User: The target is a thioredoxin family protein from Actinomycetes, possibly just one domain of it: MDIELLYFDGCPNWQIARDQIAEALAATGNAGTPIVLRAIDTQDEAEREAFPGSPTIRIDRVDAFGPTTGVGLTCRVYHTANGPAGAPTVPDLVEALRQAELRRH
The starting design is an antibody Fv: VH: EVQLQQSGPELVKPGASVKISCKASGYTFTDSIINWVKQSHGKNLEWIGLIFPRYDLIRYNQKFKGKATLTVDKSSRTAYMELLSLTSEDSAVYYCARQKPGQLYSDVWGAGTTVTVSS VL: DIQMTQTTSSLSASLGDRVTISCRASQDIFELLHWYQQKPDGTVNLLIFYASNLHSGVPSRFSGSGSGTDYSLTISNLEQEDIATYFCQQTYQMPQTFGGGTKLEIK

The predicted pose of the binder on its target:
């Protein structure tokens, strides 16, 4: 299981998202799985990555909360059970990890 | 009850520096970003920068790099902004504002600190 | 930097009126647009976040709308306590930027 966190440093919620991913990994029995951090520093990088804003979380190279619109060095909004937010919740990440595990079988 | 208590008004001379405080209560201090905002009398609000205490993260508006320095004292739950080499253009009201954890907006603002630079 | 424009710098209205305050962004900001109220004493309150979401404790006579580059704050049934200056803010791109403000007076 490959976990990538793509971020734009100007949108600091990626720090919260990293901690939430680690918590979700522990809750699904995957503690210690590496989280690969990928900084998106330029518009050209954002376009090549189809980066919809910071933070973006990919599980096995698939955006865990896609599809999205927009590409750029921007902040991303997530629609959670608690309303809109700048990062997903731990329960959302747990579900995303479980769905990725089911797809491997 | 999230509250931000800012230090009182400052009257300072050109060329001096000033340090403004913003004491937080009613939440876990390290979990939230503190934004700093300048309001010149009769002018737009300008974002100065942010500090995120849990991650020791500081980001500045390019316009204020070299003018403002943001710090925190986690033990006293206090954020600070120091303004350097003051001129009359630095005369303004300065706000601190708490950015709700994981959000992109500020939900609580301090009362503001008036800085007056006079010769 | 993204410029936020509030073309009306001041406006005057009567108690009970419906007032609409406009805010335009220089590019699409994907609804990462917030409204703040600044009372005459300098007190700043969040009203609306992410274009249309009412902040907890804010009266329901306040509402927000818009998308793309064009956003609005509406105050229905205007009350005396609504005397204030209203600012929009974008947080889509750094640096965060504010509109120039719209001062609301009651005649």
How does it sit on the target?

Model: All structures here, and each verdict on whether binding rises, falls or holds, are computed rather than measured. H: and L: mark the antibody's heavy and light chains, each numbered sequentially; unprefixed residues belong to the target.

The heavy chain covers a target helix. H:Ile33, H:Leu50 and H:Leu57 surround Pro12, H:Phe52 rests against Ile16, and H:Tyr55 lies along Gln15 and hydrogen-bonds to Asp19. Nearby, H:Arg59 forms a salt bridge with Asp9. In CDR-H3, H:Gly102, H:Gln103 and H:Leu104 reach Asn13, Cys75 and the loop from Pro84 to Gly86. The light chain meets loop residues including Thr74, Cys75 and Val77.

User: What happens on changing L:phenylalanine 30 to serine?

Model: Computed binding goes up, and this design becomes the current lead. The CDR-L1 phenylalanine leans on Gly70, whereas serine has no lasting partner. The ring appears dispensable, though losing its contact does not explain the gain.

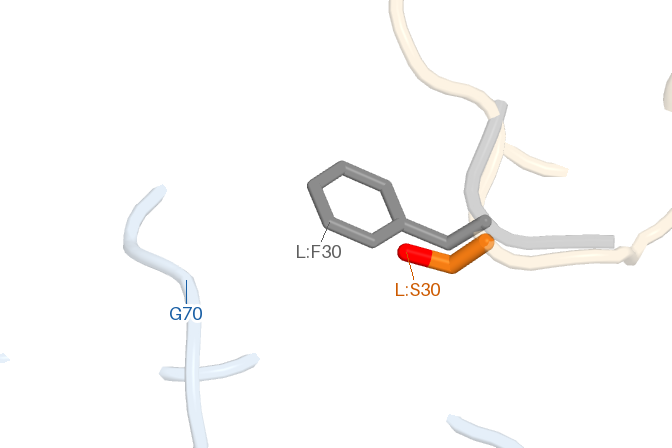
L:phenylalanine 30 to serine is shown near Gly70, with the old side chain gray, the new one orange and the target blue. Each close-up shows one of several predicted models, with close polar atoms joined by dashes; the text goes by what most predictions agree on, which may be fewer bonds.

User: What about H:leucine 50 to tyrosine with H:glutamine 103 to lysine?

Model: The pair is inferior to the current lead by the score. Tyrosine still meets Pro12. Lysine keeps the backbone hydrogen bond to Asn13 but loses glutamine's bond to the Pro84 backbone and its contact with Ala85. L:Tyr50 also leaves Val77. These losses may outweigh new contacts along the helix, including a salt bridge from H:Arg54 to Asp19.

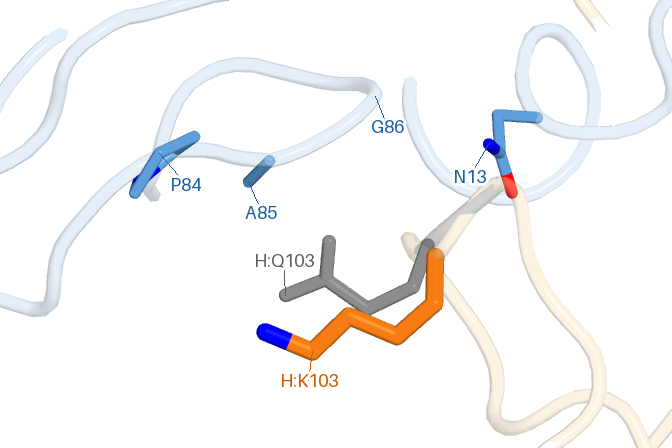
H:glutamine 103 to lysine is shown with Asn13, Pro84, Ala85 and Gly86.

User: And H:isoleucine 33 to tryptophan with H:proline 101 to tryptophan?

Model: The modelled interface deteriorates sharply. In the current lead, the CDR-H1 isoleucine sits against Pro12 and the CDR-H3 proline grazes Ile16. The variant cannot be placed reliably on the target, so crowding by the large rings is only a guess.

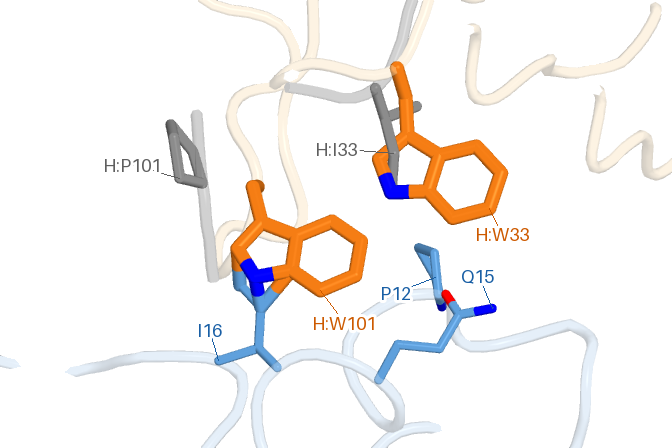
The tryptophan swaps at H:Ile33 and H:Pro101 are shown with Pro12, Gln15 and Ile16.

User: How does H:isoleucine 33 to phenylalanine fare alongside H:leucine 50 to isoleucine?

Model: Computed binding goes down steeply. Phenylalanine maintains contact with Pro12, but H:Ile50 hardly reaches it. Despite added helix contacts, H:Gln103 loses Pro84 and Ala85, and L:Tyr50 loses Val77. Reshaping the surface around Pro12 may pull the antibody away from the target loops.

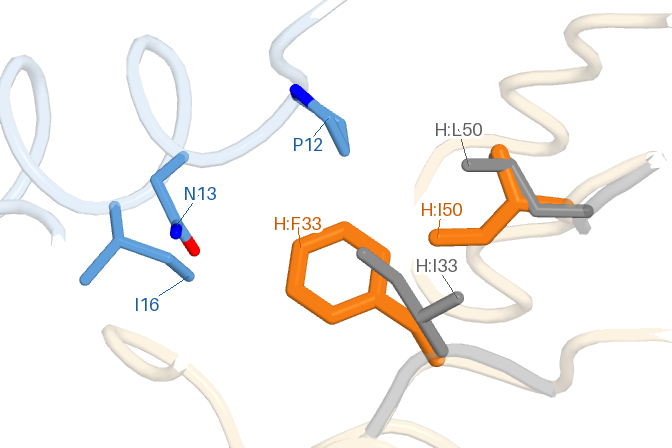
H:isoleucine 33 to phenylalanine and H:leucine 50 to isoleucine appear with Pro12, Asn13 and Ile16.

User: Suppose the step is H:leucine 50 to asparagine with H:phenylalanine 52 to leucine?

Model: That design is far inferior by the score. Asparagine gives up Pro12, while H:Leu52 only skims Pro12 and Gln15 instead of covering Ile16. Together these CDR-H2 swaps probably remove too much nonpolar cover from the helix.

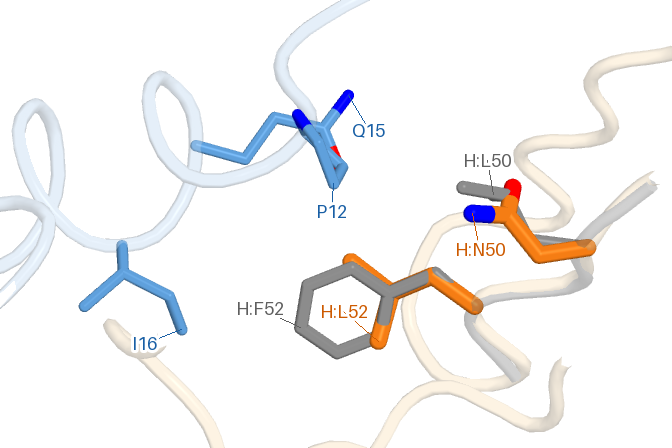
H:leucine 50 to asparagine and H:phenylalanine 52 to leucine appear with Pro12, Gln15 and Ile16.

User: What comes of L:phenylalanine 49 to leucine with L:asparagine 53 to aspartate?

Model: Computed binding is essentially unchanged, so the current lead stays. The framework phenylalanine's faint contact with Pro84 disappears. In CDR-L2, aspartate rests against Pro84 as the similarly shaped asparagine does, suggesting that a charge is tolerated there.

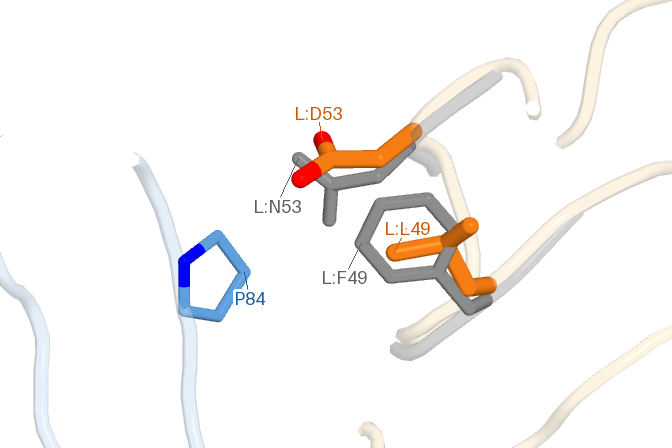
L:phenylalanine 49 to leucine and L:asparagine 53 to aspartate are shown with Pro84.

User: And H:tyrosine 55 to methionine with L:threonine 91 to methionine?

Model: The modelled interface deteriorates greatly. H:Met55 still touches Gln15 but lacks tyrosine's hydrogen bonds to Asp19 and the Gln15 backbone. H:Leu50 also loses Pro12, and H:Phe52 loses Ile16. In CDR-L3, either residue merely brushes Cys75, making the heavy-chain swap the likelier cause, though it is not isolated.

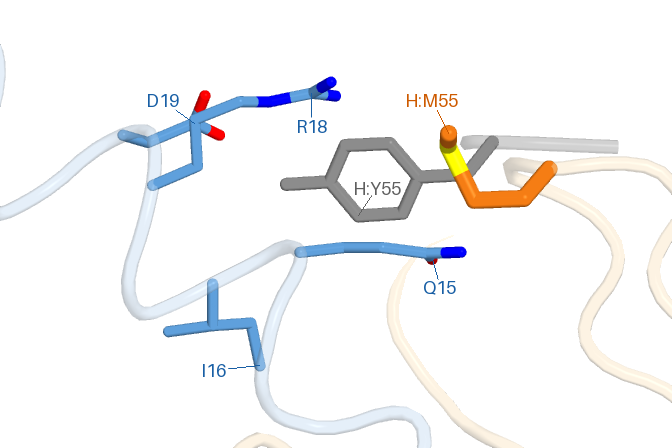
H:tyrosine 55 to methionine is shown with Gln15, Ile16, Arg18 and Asp19.

User: What does H:serine 106 to phenylalanine do alone?

Model: Computed binding goes down. Neither residue at this CDR-H3 position holds a target contact, and H:Gly102 even gains a backbone hydrogen bond to Asn13. The contacts leave the decline unexplained.

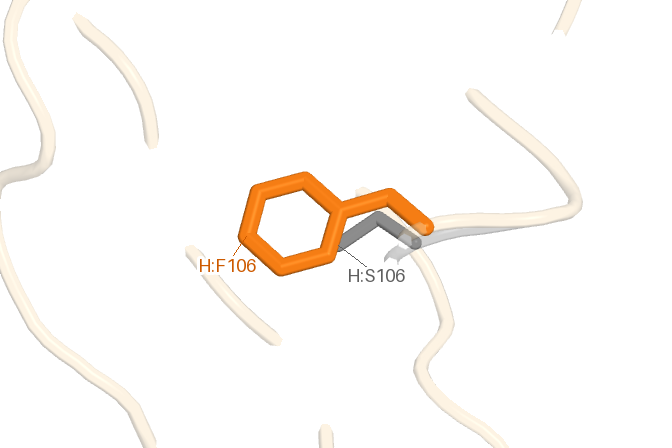
H:serine 106 to phenylalanine is shown with no target residue near enough to draw.

User: How about H:arginine 59 to glutamine with L:phenylalanine 49 to tyrosine?

Model: The design is about level with the current lead by the score and is not kept. Glutamine trades the Asp9 salt bridge for a hydrogen bond to that residue's backbone and contact with Gly10, which may compensate. L:Tyr49, like phenylalanine, scarcely reaches Pro84.

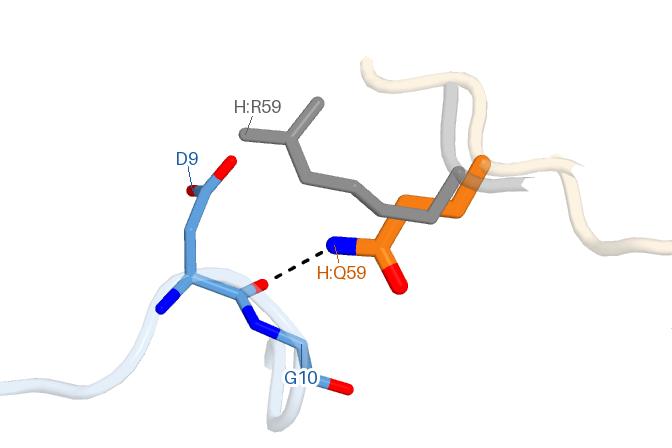
H:arginine 59 to glutamine is shown with Asp9 and Gly10.

User: What follows from H:isoleucine 33 to valine with H:glycine 102 to threonine?

Model: Computed binding holds roughly steady, and neither swap carries forward. Valine, branched and nonpolar like isoleucine, stays against Pro12. Threonine preserves the backbone-to-backbone hydrogen bond with Gly86, adding contact with Ile16 and a backbone bond to Asn13, without a net gain for the pair.

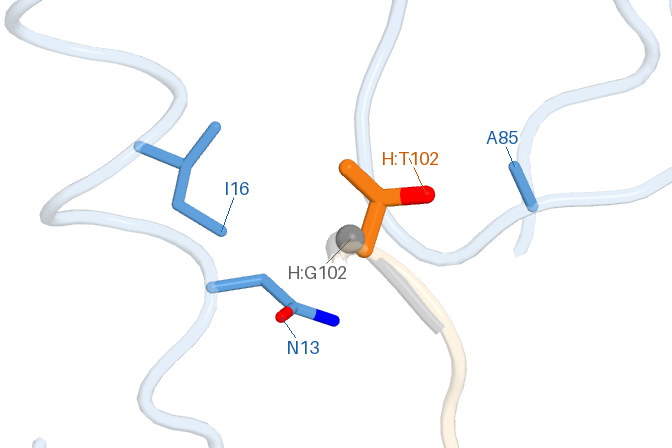
H:glycine 102 to threonine is shown with Asn13, Ile16 and Ala85.

User: And H:glutamine 103 to glutamate with H:leucine 104 to aspartate?

Model: By the score, this is far inferior. Glutamate loses glutamine's hydrogen bonds and only grazes Asn13. Aspartate bonds to Asn13 but abandons leucine's contacts with Cys75 and Gly86. Burying neighbouring negative charges against this largely uncharged patch is probably costly.

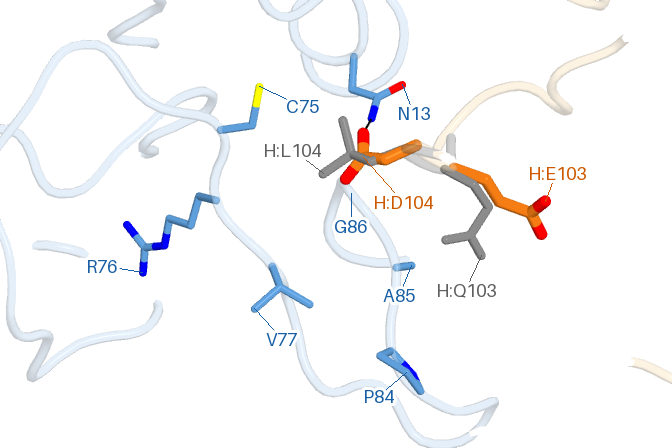
H:glutamine 103 to glutamate and H:leucine 104 to aspartate appear amid Asn13, Cys75, Pro84 and Gly86.

User: What about H:glycine 102 to tyrosine by itself?

Model: Computed binding goes down a long way. The backbone bond with Gly86 survives, and the ring adds contacts with Ile16 and Gln20, so the contacts alone do not account for it. Since threonine appears tolerated, the larger ring may strain the loop's fit.

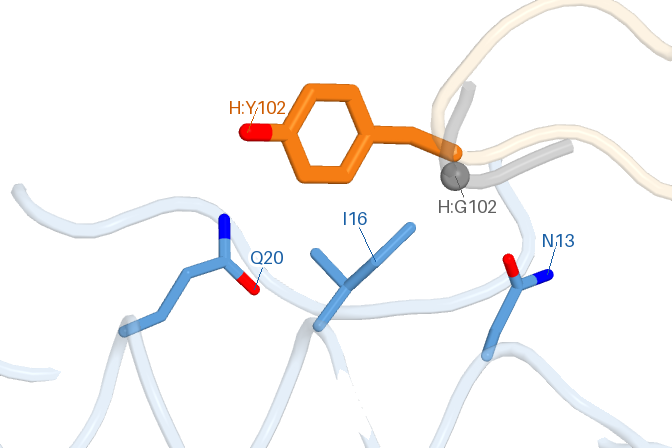
H:glycine 102 to tyrosine is shown with Asn13, Ile16 and Gln20.

User: And H:isoleucine 33 to proline?

Model: The modelled interface deteriorates. Proline makes only glancing contact with Pro12, although H:Phe52 now meets that residue. Its ring probably cannot fill the space as isoleucine or valine does, and may constrain the backbone.

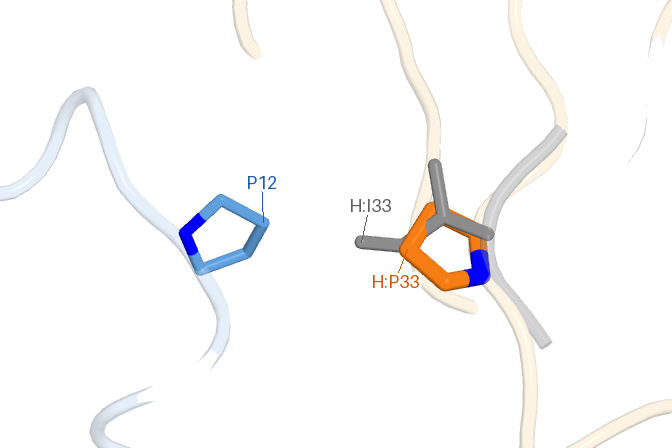
H:isoleucine 33 to proline is shown beside Pro12.

User: How does H:arginine 54 to lysine do with H:leucine 57 to threonine?

Model: This step is superior by the score, and both swaps join L:Ser30 in the current lead. Threonine exchanges leucine's nonpolar contact with Pro12 for a hydrogen bond to Gln15, whose amide suits a hydroxyl partner. Lysine lightly touches the acidic Asp19, where arginine has no stable contact. Either CDR-H2 swap could supply the gain.

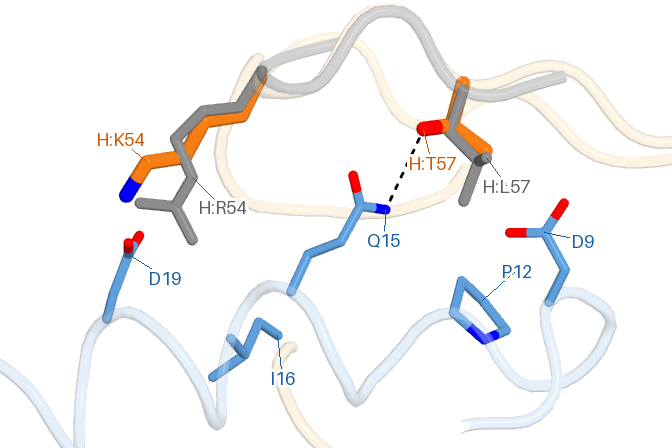
H:arginine 54 to lysine and H:leucine 57 to threonine appear near Pro12, Gln15 and Asp19.

User: What of H:phenylalanine 52 to methionine with H:tyrosine 55 to phenylalanine?

Model: Computed binding stays about the same, leaving the current lead in place. Methionine meets Pro12 instead of Ile16, which H:Pro101 now contacts. H:Phe55 loses tyrosine's hydrogen bonds but still lies across Gln15, Ile16 and Asp19, suggesting that the ring matters more than its hydroxyl.

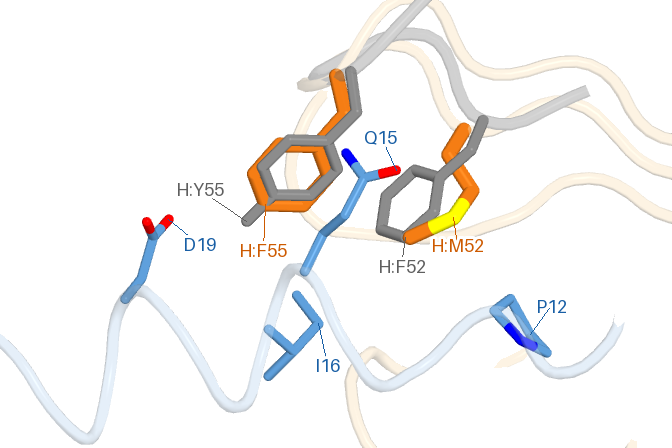
H:phenylalanine 52 to methionine and H:tyrosine 55 to phenylalanine appear with Pro12, Gln15, Ile16 and Asp19.

User: And H:glycine 102 to serine with H:glutamine 103 to tyrosine?

Model: The modelled interface deteriorates severely. Serine retains the backbone bond with Gly86, but tyrosine forfeits glutamine's hydrogen bonds and only brushes Asn13 and Pro84. L:Tyr50 also loses Val77. Losing glutamine's fit is the likelier explanation, though serine may contribute.

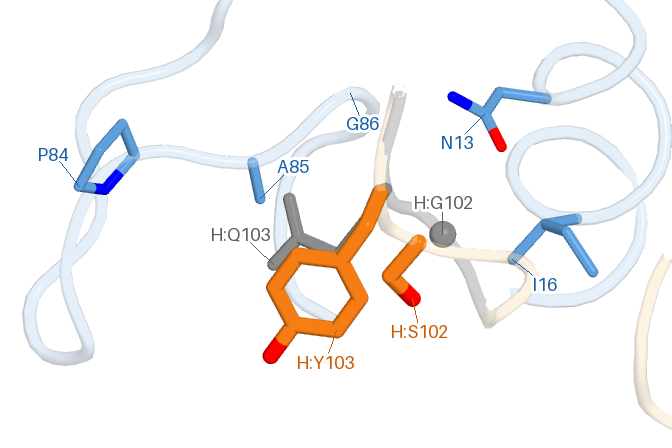
H:glycine 102 to serine and H:glutamine 103 to tyrosine appear near Asn13, Pro84 and Gly86.

User: What happens with L:leucine 32 to isoleucine and L:asparagine 53 to tyrosine?

Model: The modelled interface improves, making this the current lead. In CDR-L1, isoleucine keeps Val77 but releases Cys75, and elsewhere H:Leu104 loses Gly86. Tyrosine settles against Pro84, which asparagine only grazes in the preceding lead. Aromatic rings often pair well with proline, a plausible reason for the gain, although the swaps are not tested separately.

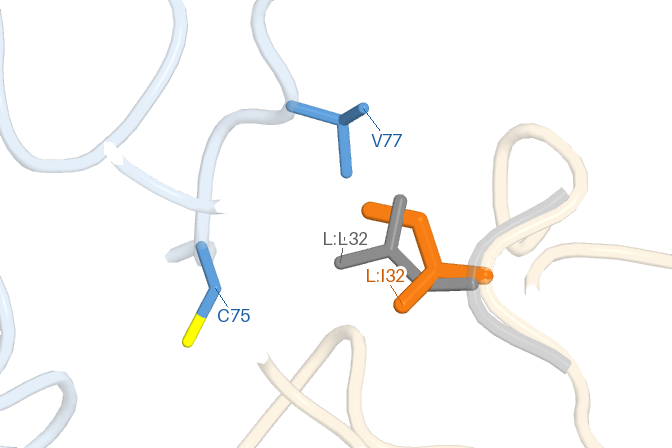
L:leucine 32 to isoleucine is shown with Cys75 and Val77.

User: Which design is best overall?

Model: The current lead, carrying L:Ser30, L:Ile32, L:Tyr53, H:Lys54 and H:Thr57, is far superior to the start by the score, and its interface is predicted with confidence.
Its sequence is: VH: EVQLQQSGPELVKPGASVKISCKASGYTFTDSIINWVKQSHGKNLEWIGLIFPKYDTIRYNQKFKGKATLTVDKSSRTAYMELLSLTSEDSAVYYCARQKPGQLYSDVWGAGTTVTVSS VL: DIQMTQTTSSLSASLGDRVTISCRASQDISEILHWYQQKPDGTVNLLIFYASYLHSGVPSRFSGSGSGTDYSLTISNLEQEDIATYFCQQTYQMPQTFGGGTKLEIK

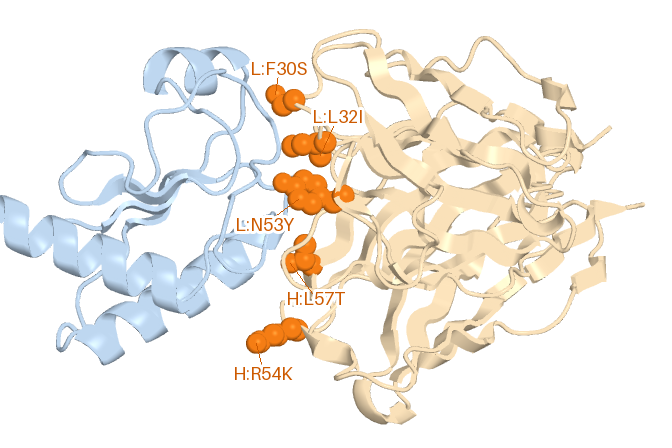
The whole final complex shows the target in pale blue and the antibody in pale orange, with side chains that differ from the start as orange spheres.

User: What does this target want from a binder?

Model: Along the helix, the predictions favor medium-sized aliphatic side chains at H:33 and H:50 around Pro12, a sizeable nonpolar one at H:52, and an aromatic ring at H:55. A small hydrogen-bonding residue at H:57 is favored together with lysine at H:54, while arginine or glutamine can serve Asp9 from H:59.

At the target loops, they favor a small residue at H:102 bonding to Gly86 through its backbone, glutamine at H:103 linking Asn13 and Pro84, and nonpolar leucine at H:104 against Cys75. The best light chain covers Val77 and Pro84 with L:Ile32, L:Tyr50 and L:Tyr53, retains the backbone bond from L:Tyr92 to Cys75, and has serine at L:30.

The predictions argue against proline at H:33, tyrosine at H:102 and phenylalanine at H:106. Less certainly, since the evidence comes from paired swaps, they disfavor large rings at H:33, acidic residues at H:103 and H:104, and giving up H:Leu50, H:Gln103 or the ring at H:55.